# A helical minibinder against a Planctomycetia methyltransferase

The starting design is a 90-residue helical minibinder that sits mainly across the loops of a SAM-dependent methyltransferase from Planctomycetia.

Target sequence: MLVEQPLVPSDEPLSAAAAELIVAGRSRFKSVYCFDFVPSDYEVVWRVLAGVPRGRFCEWGSGWGIITGLAELLGFQACGIEGDAALAEGSRQLLAEFGLSSQILTGDYLELPSGADVYYVYCWPGKFVETEEHFERTAPPGSKLLIACGQSDIRCWVRE

Starting binder: GLTLLEKIKKFREQVKRTSLSKAFKEKQYKKLDSLAELVEKHNALPDKGSEEAEDLDDQIFEAFEDIRDTYWAEMYANDPQAPDFKRRSQ

A model of the two together, with the target as the first chain:
């Protein structure tokens, strides 16, 4: 069963490393054109993640890997799953440039097992029900899904 | 991988398959046609490092971002599964 939990974003500003990662990630956007990659509001995401207890983190649809990297910078044990092979490879290179160790798996997050305490997804229109059901069926009890319904509209489900 | 022209063609078919309004789709088709023209012009340049090529690169990226962002905003606004859809449609 999924229960909505209100978010309590931190007032913590971006660290210098986080700001640099965001700038570097944005500079990559021209190198791989992808209509299905929409950048998030990374400052909003940082404040949301900074307000969540640390643990294992998994990003569903990690794109350029910026959010996965932000999670690692915040102290999460982070990984990402990305279906676009060019984005996945680009994200591995970006994270490696910053000395980050988060793994990026190429694949469909709806088909791959992932064990984490916190999940993040920028969910596609028409996929909310399927994504929420996948989280409920496969995620550990007590885990959280941070689901973005646009660049700044993030909601949180807790798996009971 | 696919070239940008191939991605534009594929995305046009994606837009066509949606239930979005005909008026919205026609606007997107016009934007995609304009983007394809910029890409073809860039492809035809003899010097990809020229000032003209760099200016075209910027125009292409801006046009691409507008098409992508406009499309997904419309898709979210019309998605009955979205958490706030009922509130927006009341």
């Amino acid at each position: 069963m999924l229960v909505e939990q209100p978010l309590v974003p931190s007032d913590e500003p971006l660290s210098a490393a986080a700001a640099e990662l965001i700038v570097a990630g944005r500079s990559r956007f021209k190198s791989v054109y992808c209509f299905d990659f929409v950048p998030s509001d990374y400052e909003v995401v940082w404040r949301v993640l900074a307000g969540v207890p640390r643990g294992r983190f998994c990003e569903w649809g990690s794109g350029w890997g910026i959010i996965t990297g932000l999670a690692e910078l915040l102290g999460f044990q982070a990984c990402g799953i990305e279906g676009d092979a060019a984005l996945a490879e680009g994200s591995r290179q970006l994270l490696a440039e910053f000395g980050l160790s988060s793994q990026i798996l190429t694949g469909d997050y709806l088909e791959l097992p992932s064990g984490a305490d916190v999940y993040y997804v920028y969910c596609w229109p028409g996929k909310f029900v399927e994504t929420e059901e996948h989280f409920e069926r496969t995620a550990p009890p007590g885990s959280k899904l941070l689901i973005a319904c646009g660049q700044s509209d993030i909601r949180c489900w807790v798996r009971e | 991988g696919l070239t940008l022209l191939e991605k534009i063609k594929k995305f046009r078919e994606q837009v066509k398959r949606t239930s979005l309004s005909k008026a919205f789709k026609e606007k997107q088709y016009k934007k995609l046609d304009s983007l394809a023209e910029l890409v073809e012009k860039h492809n035809a340049l003899p010097d990809k490092g020229s000032e003209e090529a760099e200016d075209l690169d910027d125009q292409i990226f801006e046009a691409f971002e507008d098409i992508r962002d406009t499309y997904w905003a419309e898709m979210y606004a019309n998605d009955p599964q979205a958490p706030d859809f009922k509130r927006r449609s009341q």

Binder helices 1 and 3 gather around the target's aromatic Y33 and F35. The end of helix 3, the following loop and helix 4 cover a second patch around target P125 and F128. All structures and binding outcomes here are predictions, with no measurements behind them.

Substitutions always refer to the binder. Each trial is compared with the current lead, initially the starting design.

## Trial 1: K7T and D79Q

Predicted affinity for K7T with D79Q is about the same. Both positions lose hydrogen bonds to the target backbone, at Y33 and G126 respectively. T7 now rests on target F35, while Q79 keeps target P125 and adds F128, so new packing may offset the losses. Neither substitution is kept.

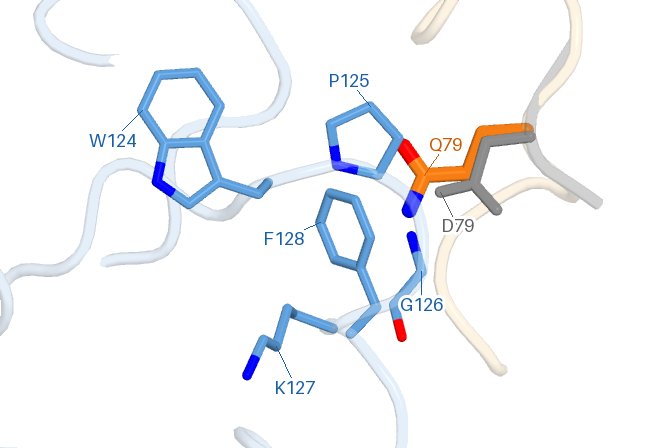
D79Q beside target W124 through F128, with the old side chain gray, the new one orange and target residues blue. These views use one predicted model apiece and draw its polar contacts as dashes; the text goes by what most predictions agree on, which may be fewer bonds.

## Trial 2: D69E and D79I

D69E with D79I is worth a look, because it impairs predicted binding. Position 69 hardly engages the target either way. Isoleucine cannot reproduce D79's hydrogen bond to the target G126 backbone and also leaves P125, making it the likelier cause.

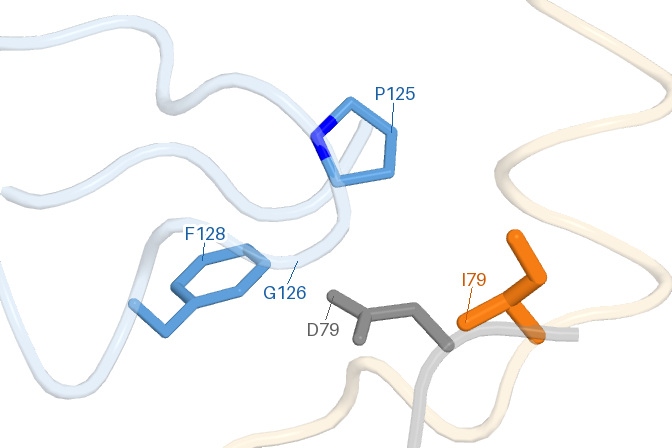
D79I with target P125, G126 and F128.

## Trial 3: L35A and F61Q

For L35A with F61Q, the computed call is worse. Binder L35 only grazes the target, but F61 spans target F29, K30 and Y33, whereas glutamine reaches V32 and Y33. Binder D58 also loses its salt bridge to target K30, suggesting that the ring helps seat this part of helix 3.

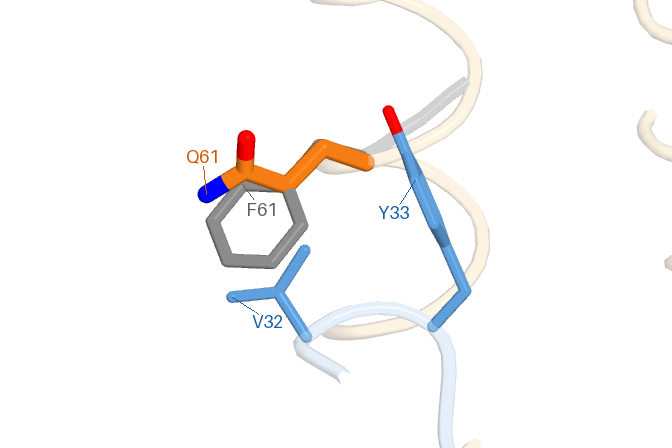
F61Q near target V32 and Y33, with the old binder overlaid on the new pose.

## Trial 4: K7M and Q81N

With K7M and Q81N, modelled binding deteriorates. Q81 hydrogen-bonds to the target backbone at G126, F128 and V129; asparagine, one carbon shorter, merely touches V129. M7 stays against target Y33 but gives up lysine's hydrogen bond, so both substitutions may contribute.

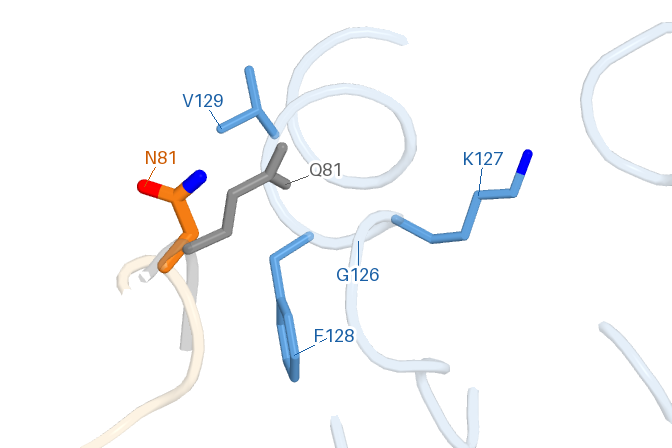
Q81N beside target G126 through V129.

## Trial 5: F61I and F64K

I'd call F61I with F64K a loser for predicted binding. I61 has no lasting target contact, and K64 retains target C34 while losing Y33 and F35. Removing both binder rings probably leaves the target's aromatic patch poorly covered.

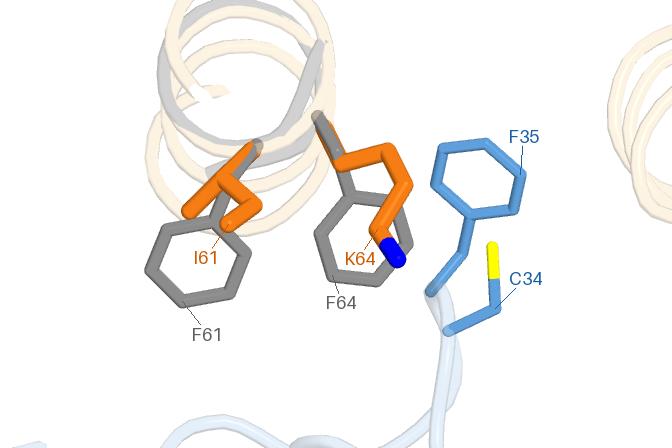
F64K and F61I with target C34 and F35, the old binder overlaid on the new pose.

## Trial 6: D58V and M75Y

Predicted affinity for D58V with M75Y is severely compromised. Valine cannot form aspartate's salt bridge to target K30, while tyrosine lies against target P125 as methionine does. The lost charge pair plausibly matters, but the contacts don't fully explain so large a drop.

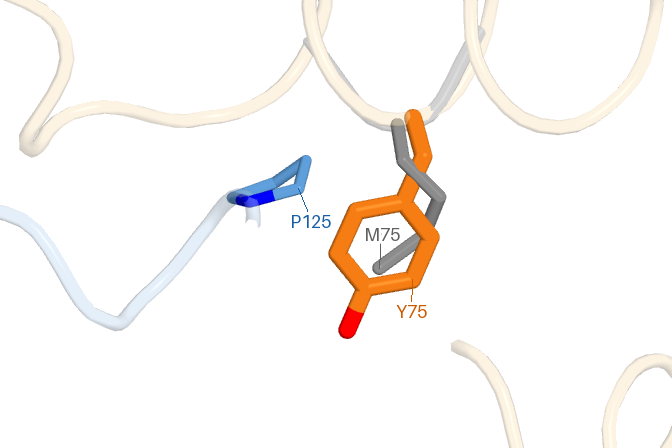
M75Y beside target P125.

## Trial 7: L32M and R68Q

L32M with R68Q deserves a look, as it weakens modelled binding. Glutamine adds hydrogen bonds to the target backbone at C34 and F35 but gives up arginine's packing against F35 and P39. M32 also loses target F35. Extra hydrogen bonds apparently don't repay the lost coverage.

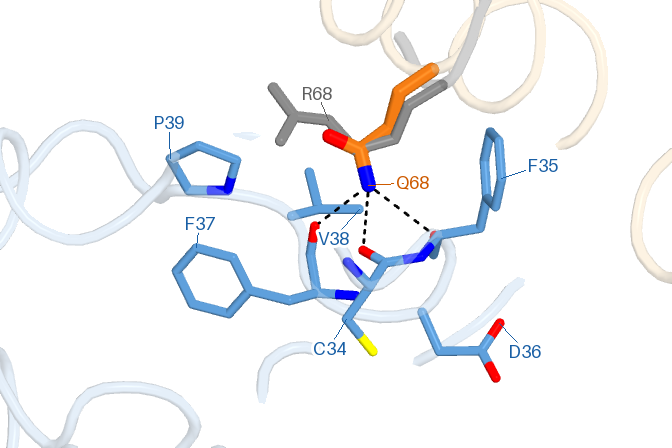
R68Q along target C34 through P39.

## Trial 8: F61L and M75F

The computed call on F61L with M75F is far worse. L61 only brushes target Y33, and binder D58's salt bridge disappears. F75 still meets target P125, yet both aromatic replacements at 75 accompany large drops, hinting that a rigid ring fits less well than flexible methionine.

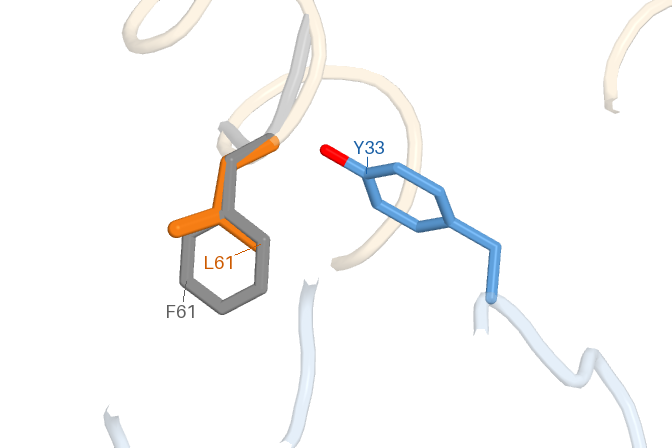
F61L near target Y33, with the old binder overlaid on the new pose.

## Trial 9: F64E and D84F

With F64E and D84F, predicted binding deteriorates sharply. E64 puts a charge by the target's hydrophobic F35 and scarcely contacts it. F84 removes a negative charge near target D153 but sacrifices the salt bridge to R155. Either substitution could be costly.

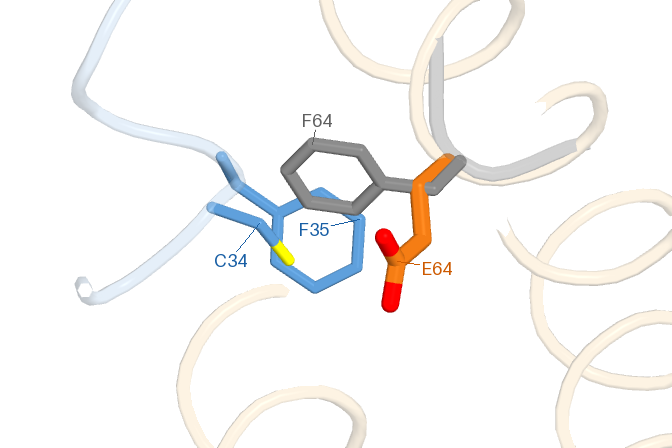
F64E near target C34 and F35, with the old binder overlaid on the new pose.

## Trial 10: A82Y and K86M

I'd call A82Y with K86M a winner for predicted binding. Where alanine hardly reaches target F128, tyrosine lies against both F128 and C149. Position 86, previously unengaged, now touches target D153 and hydrogen-bonds through its backbone to R155. Binder F85 also gains target F128 and I147, suggesting that helix 4 seats more fully. Both substitutions enter the current lead.

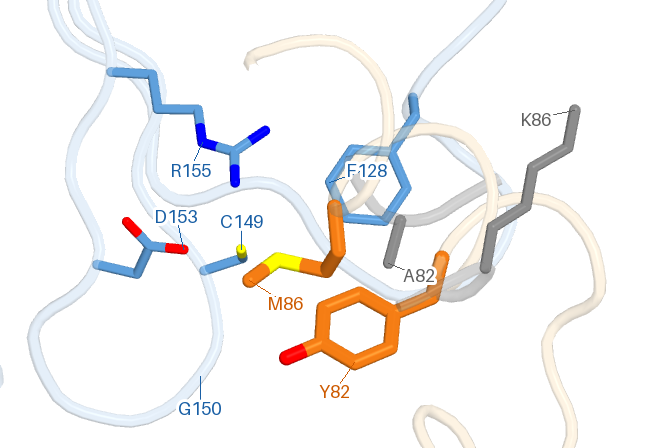
A82Y and K86M with target F128, C149, D153 and R155.

## Trial 11: F61E and Q81T

Expected affinity for F61E with Q81T is compromised. E61 keeps target K30 and Y33, adding a backbone hydrogen bond to the latter, but loses F29, and binder D58's salt bridge breaks. T81 loses all of glutamine's hydrogen bonds to the target, probably for lack of reach.

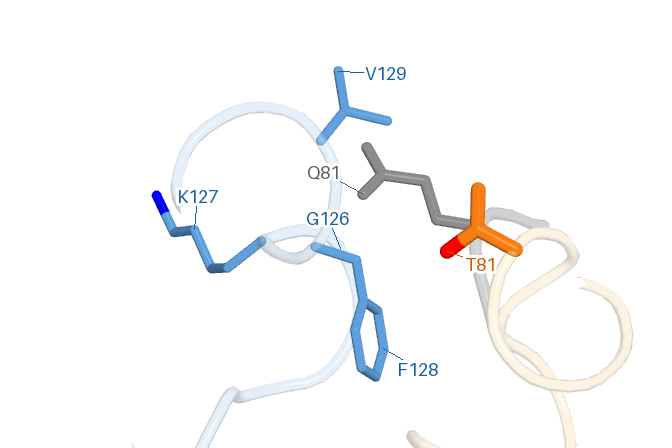
Q81T beside target G126 through V129.

## Trial 12: I8V and F64M

I8V with F64M merits a look, because it greatly impairs predicted binding. Position 8 only skims target F35 either way. M64 keeps target Y33 and F35 but loses C34. A flat ring may fit better here, though these modest contact changes don't account for the size of the loss.

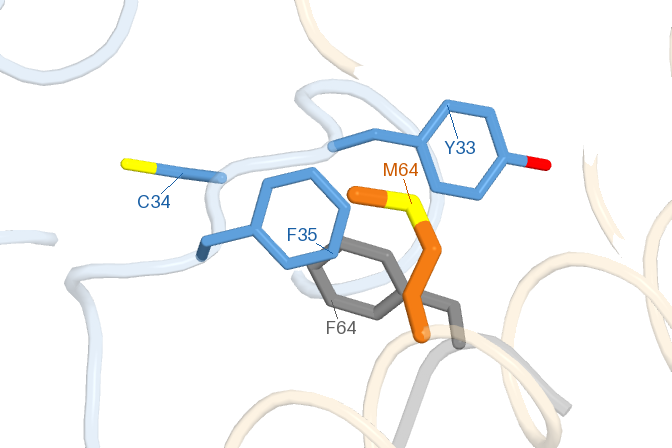
F64M with target Y33, C34 and F35.

## Trial 13: Q14R and D84E

For Q14R with D84E, the computed call is better. In the current lead, Q14 scarcely reaches target D36; the longer, positively charged arginine forms a salt bridge with it. Position 84 has no stable contact before or after, so the bridge is a plausible explanation, though it isn't tested alone. Both substitutions carry forward.

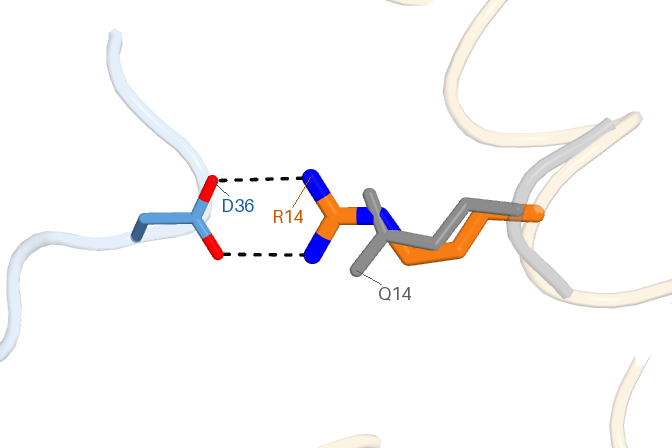
Q14R beside target D36.

## Trial 14: R14W and S89K

With R14W and S89K, modelled binding falls below the current lead. Tryptophan loses the salt bridge to target D36 and finds no replacement contact. K89 trades serine's hydrogen bond to target R155 for a salt bridge to D153, which apparently doesn't compensate.

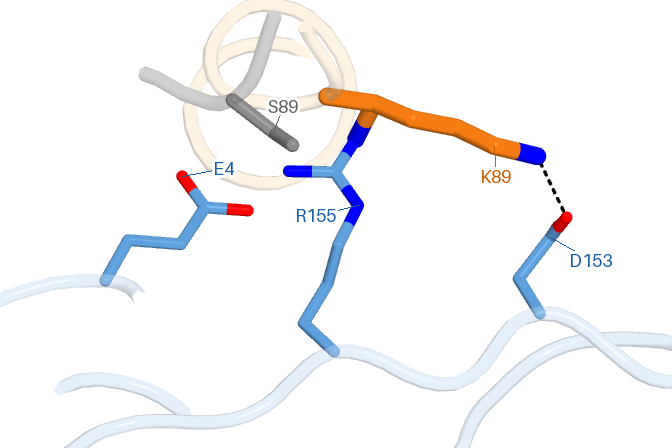
S89K with target E4, D153 and R155.

## Trial 15: L4M and R68A

I'd call L4M with R68A a heavy loser for predicted binding. M4 preserves the contact with target Y33. Alanine still touches target F35 but loses V38 and the hydrogen bond to the F37 backbone, making the shortened side chain the likelier cause.

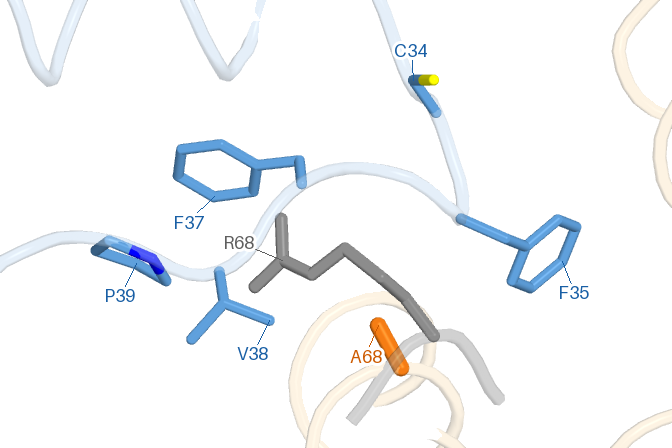
R68A with target F35, F37 and V38.

## Trial 16: F64Y and Q81E

Predicted affinity for F64Y with Q81E is essentially unaltered. Tyrosine preserves the ring's contacts and adds a hydrogen bond to the target C34 backbone. Glutamate matches glutamine's length and keeps the bonds to target F128 and V129, though not G126. Conserved shape may explain the tie, or a gain and a loss may cancel. The current lead stays.

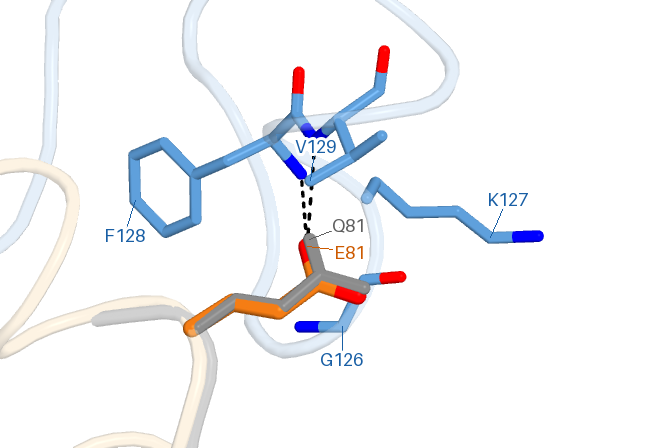
Q81E beside target G126 through V129.

## What this target wants from a binder

The best design carries Q14R, A82Y, D84E and K86M, and is predicted to bind far better than the start.

Final binder: GLTLLEKIKKFRERVKRTSLSKAFKEKQYKKLDSLAELVEKHNALPDKGSEEAEDLDDQIFEAFEDIRDTYWAEMYANDPQYPEFMRRSQ

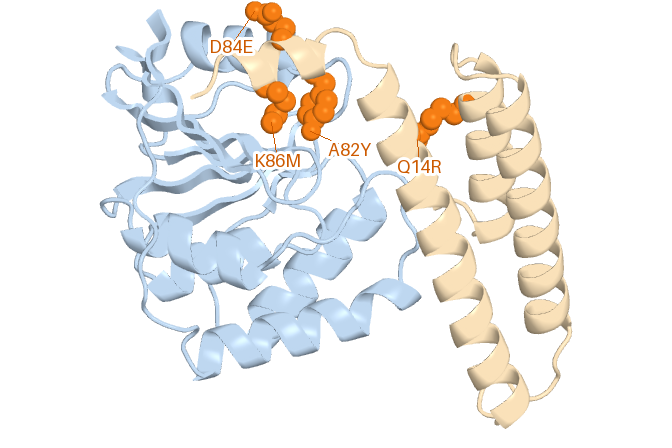
The final complex, with the target pale blue, the binder pale orange and side chains that differ from the start as orange spheres.

Because substitutions come in pairs, individual preferences are inferences. Around target Y33 and F35, the predictions favor aromatic rings at binder positions 61 and 64, with arginine at 68 supplying both packing and a bond to the target backbone. Complementary charges flank this patch: binder R14 with target D36, and binder D58 with target K30.

At the second patch, they favor M75 against target P125, and polar side chains at 79 and 81, with glutamine's reach at 81. Binder W72 and Y76 contact the target extensively but are never varied. Large, mostly nonpolar side chains at Y82, F85 and M86 extend the interface across target F128, C149 and R155.

The predictions disfavor nonaromatic residues at 61 or 64, rings at 75, shorter side chains at 68 or 81, and hydrophobic replacements for the binder's R14, D58 or D79.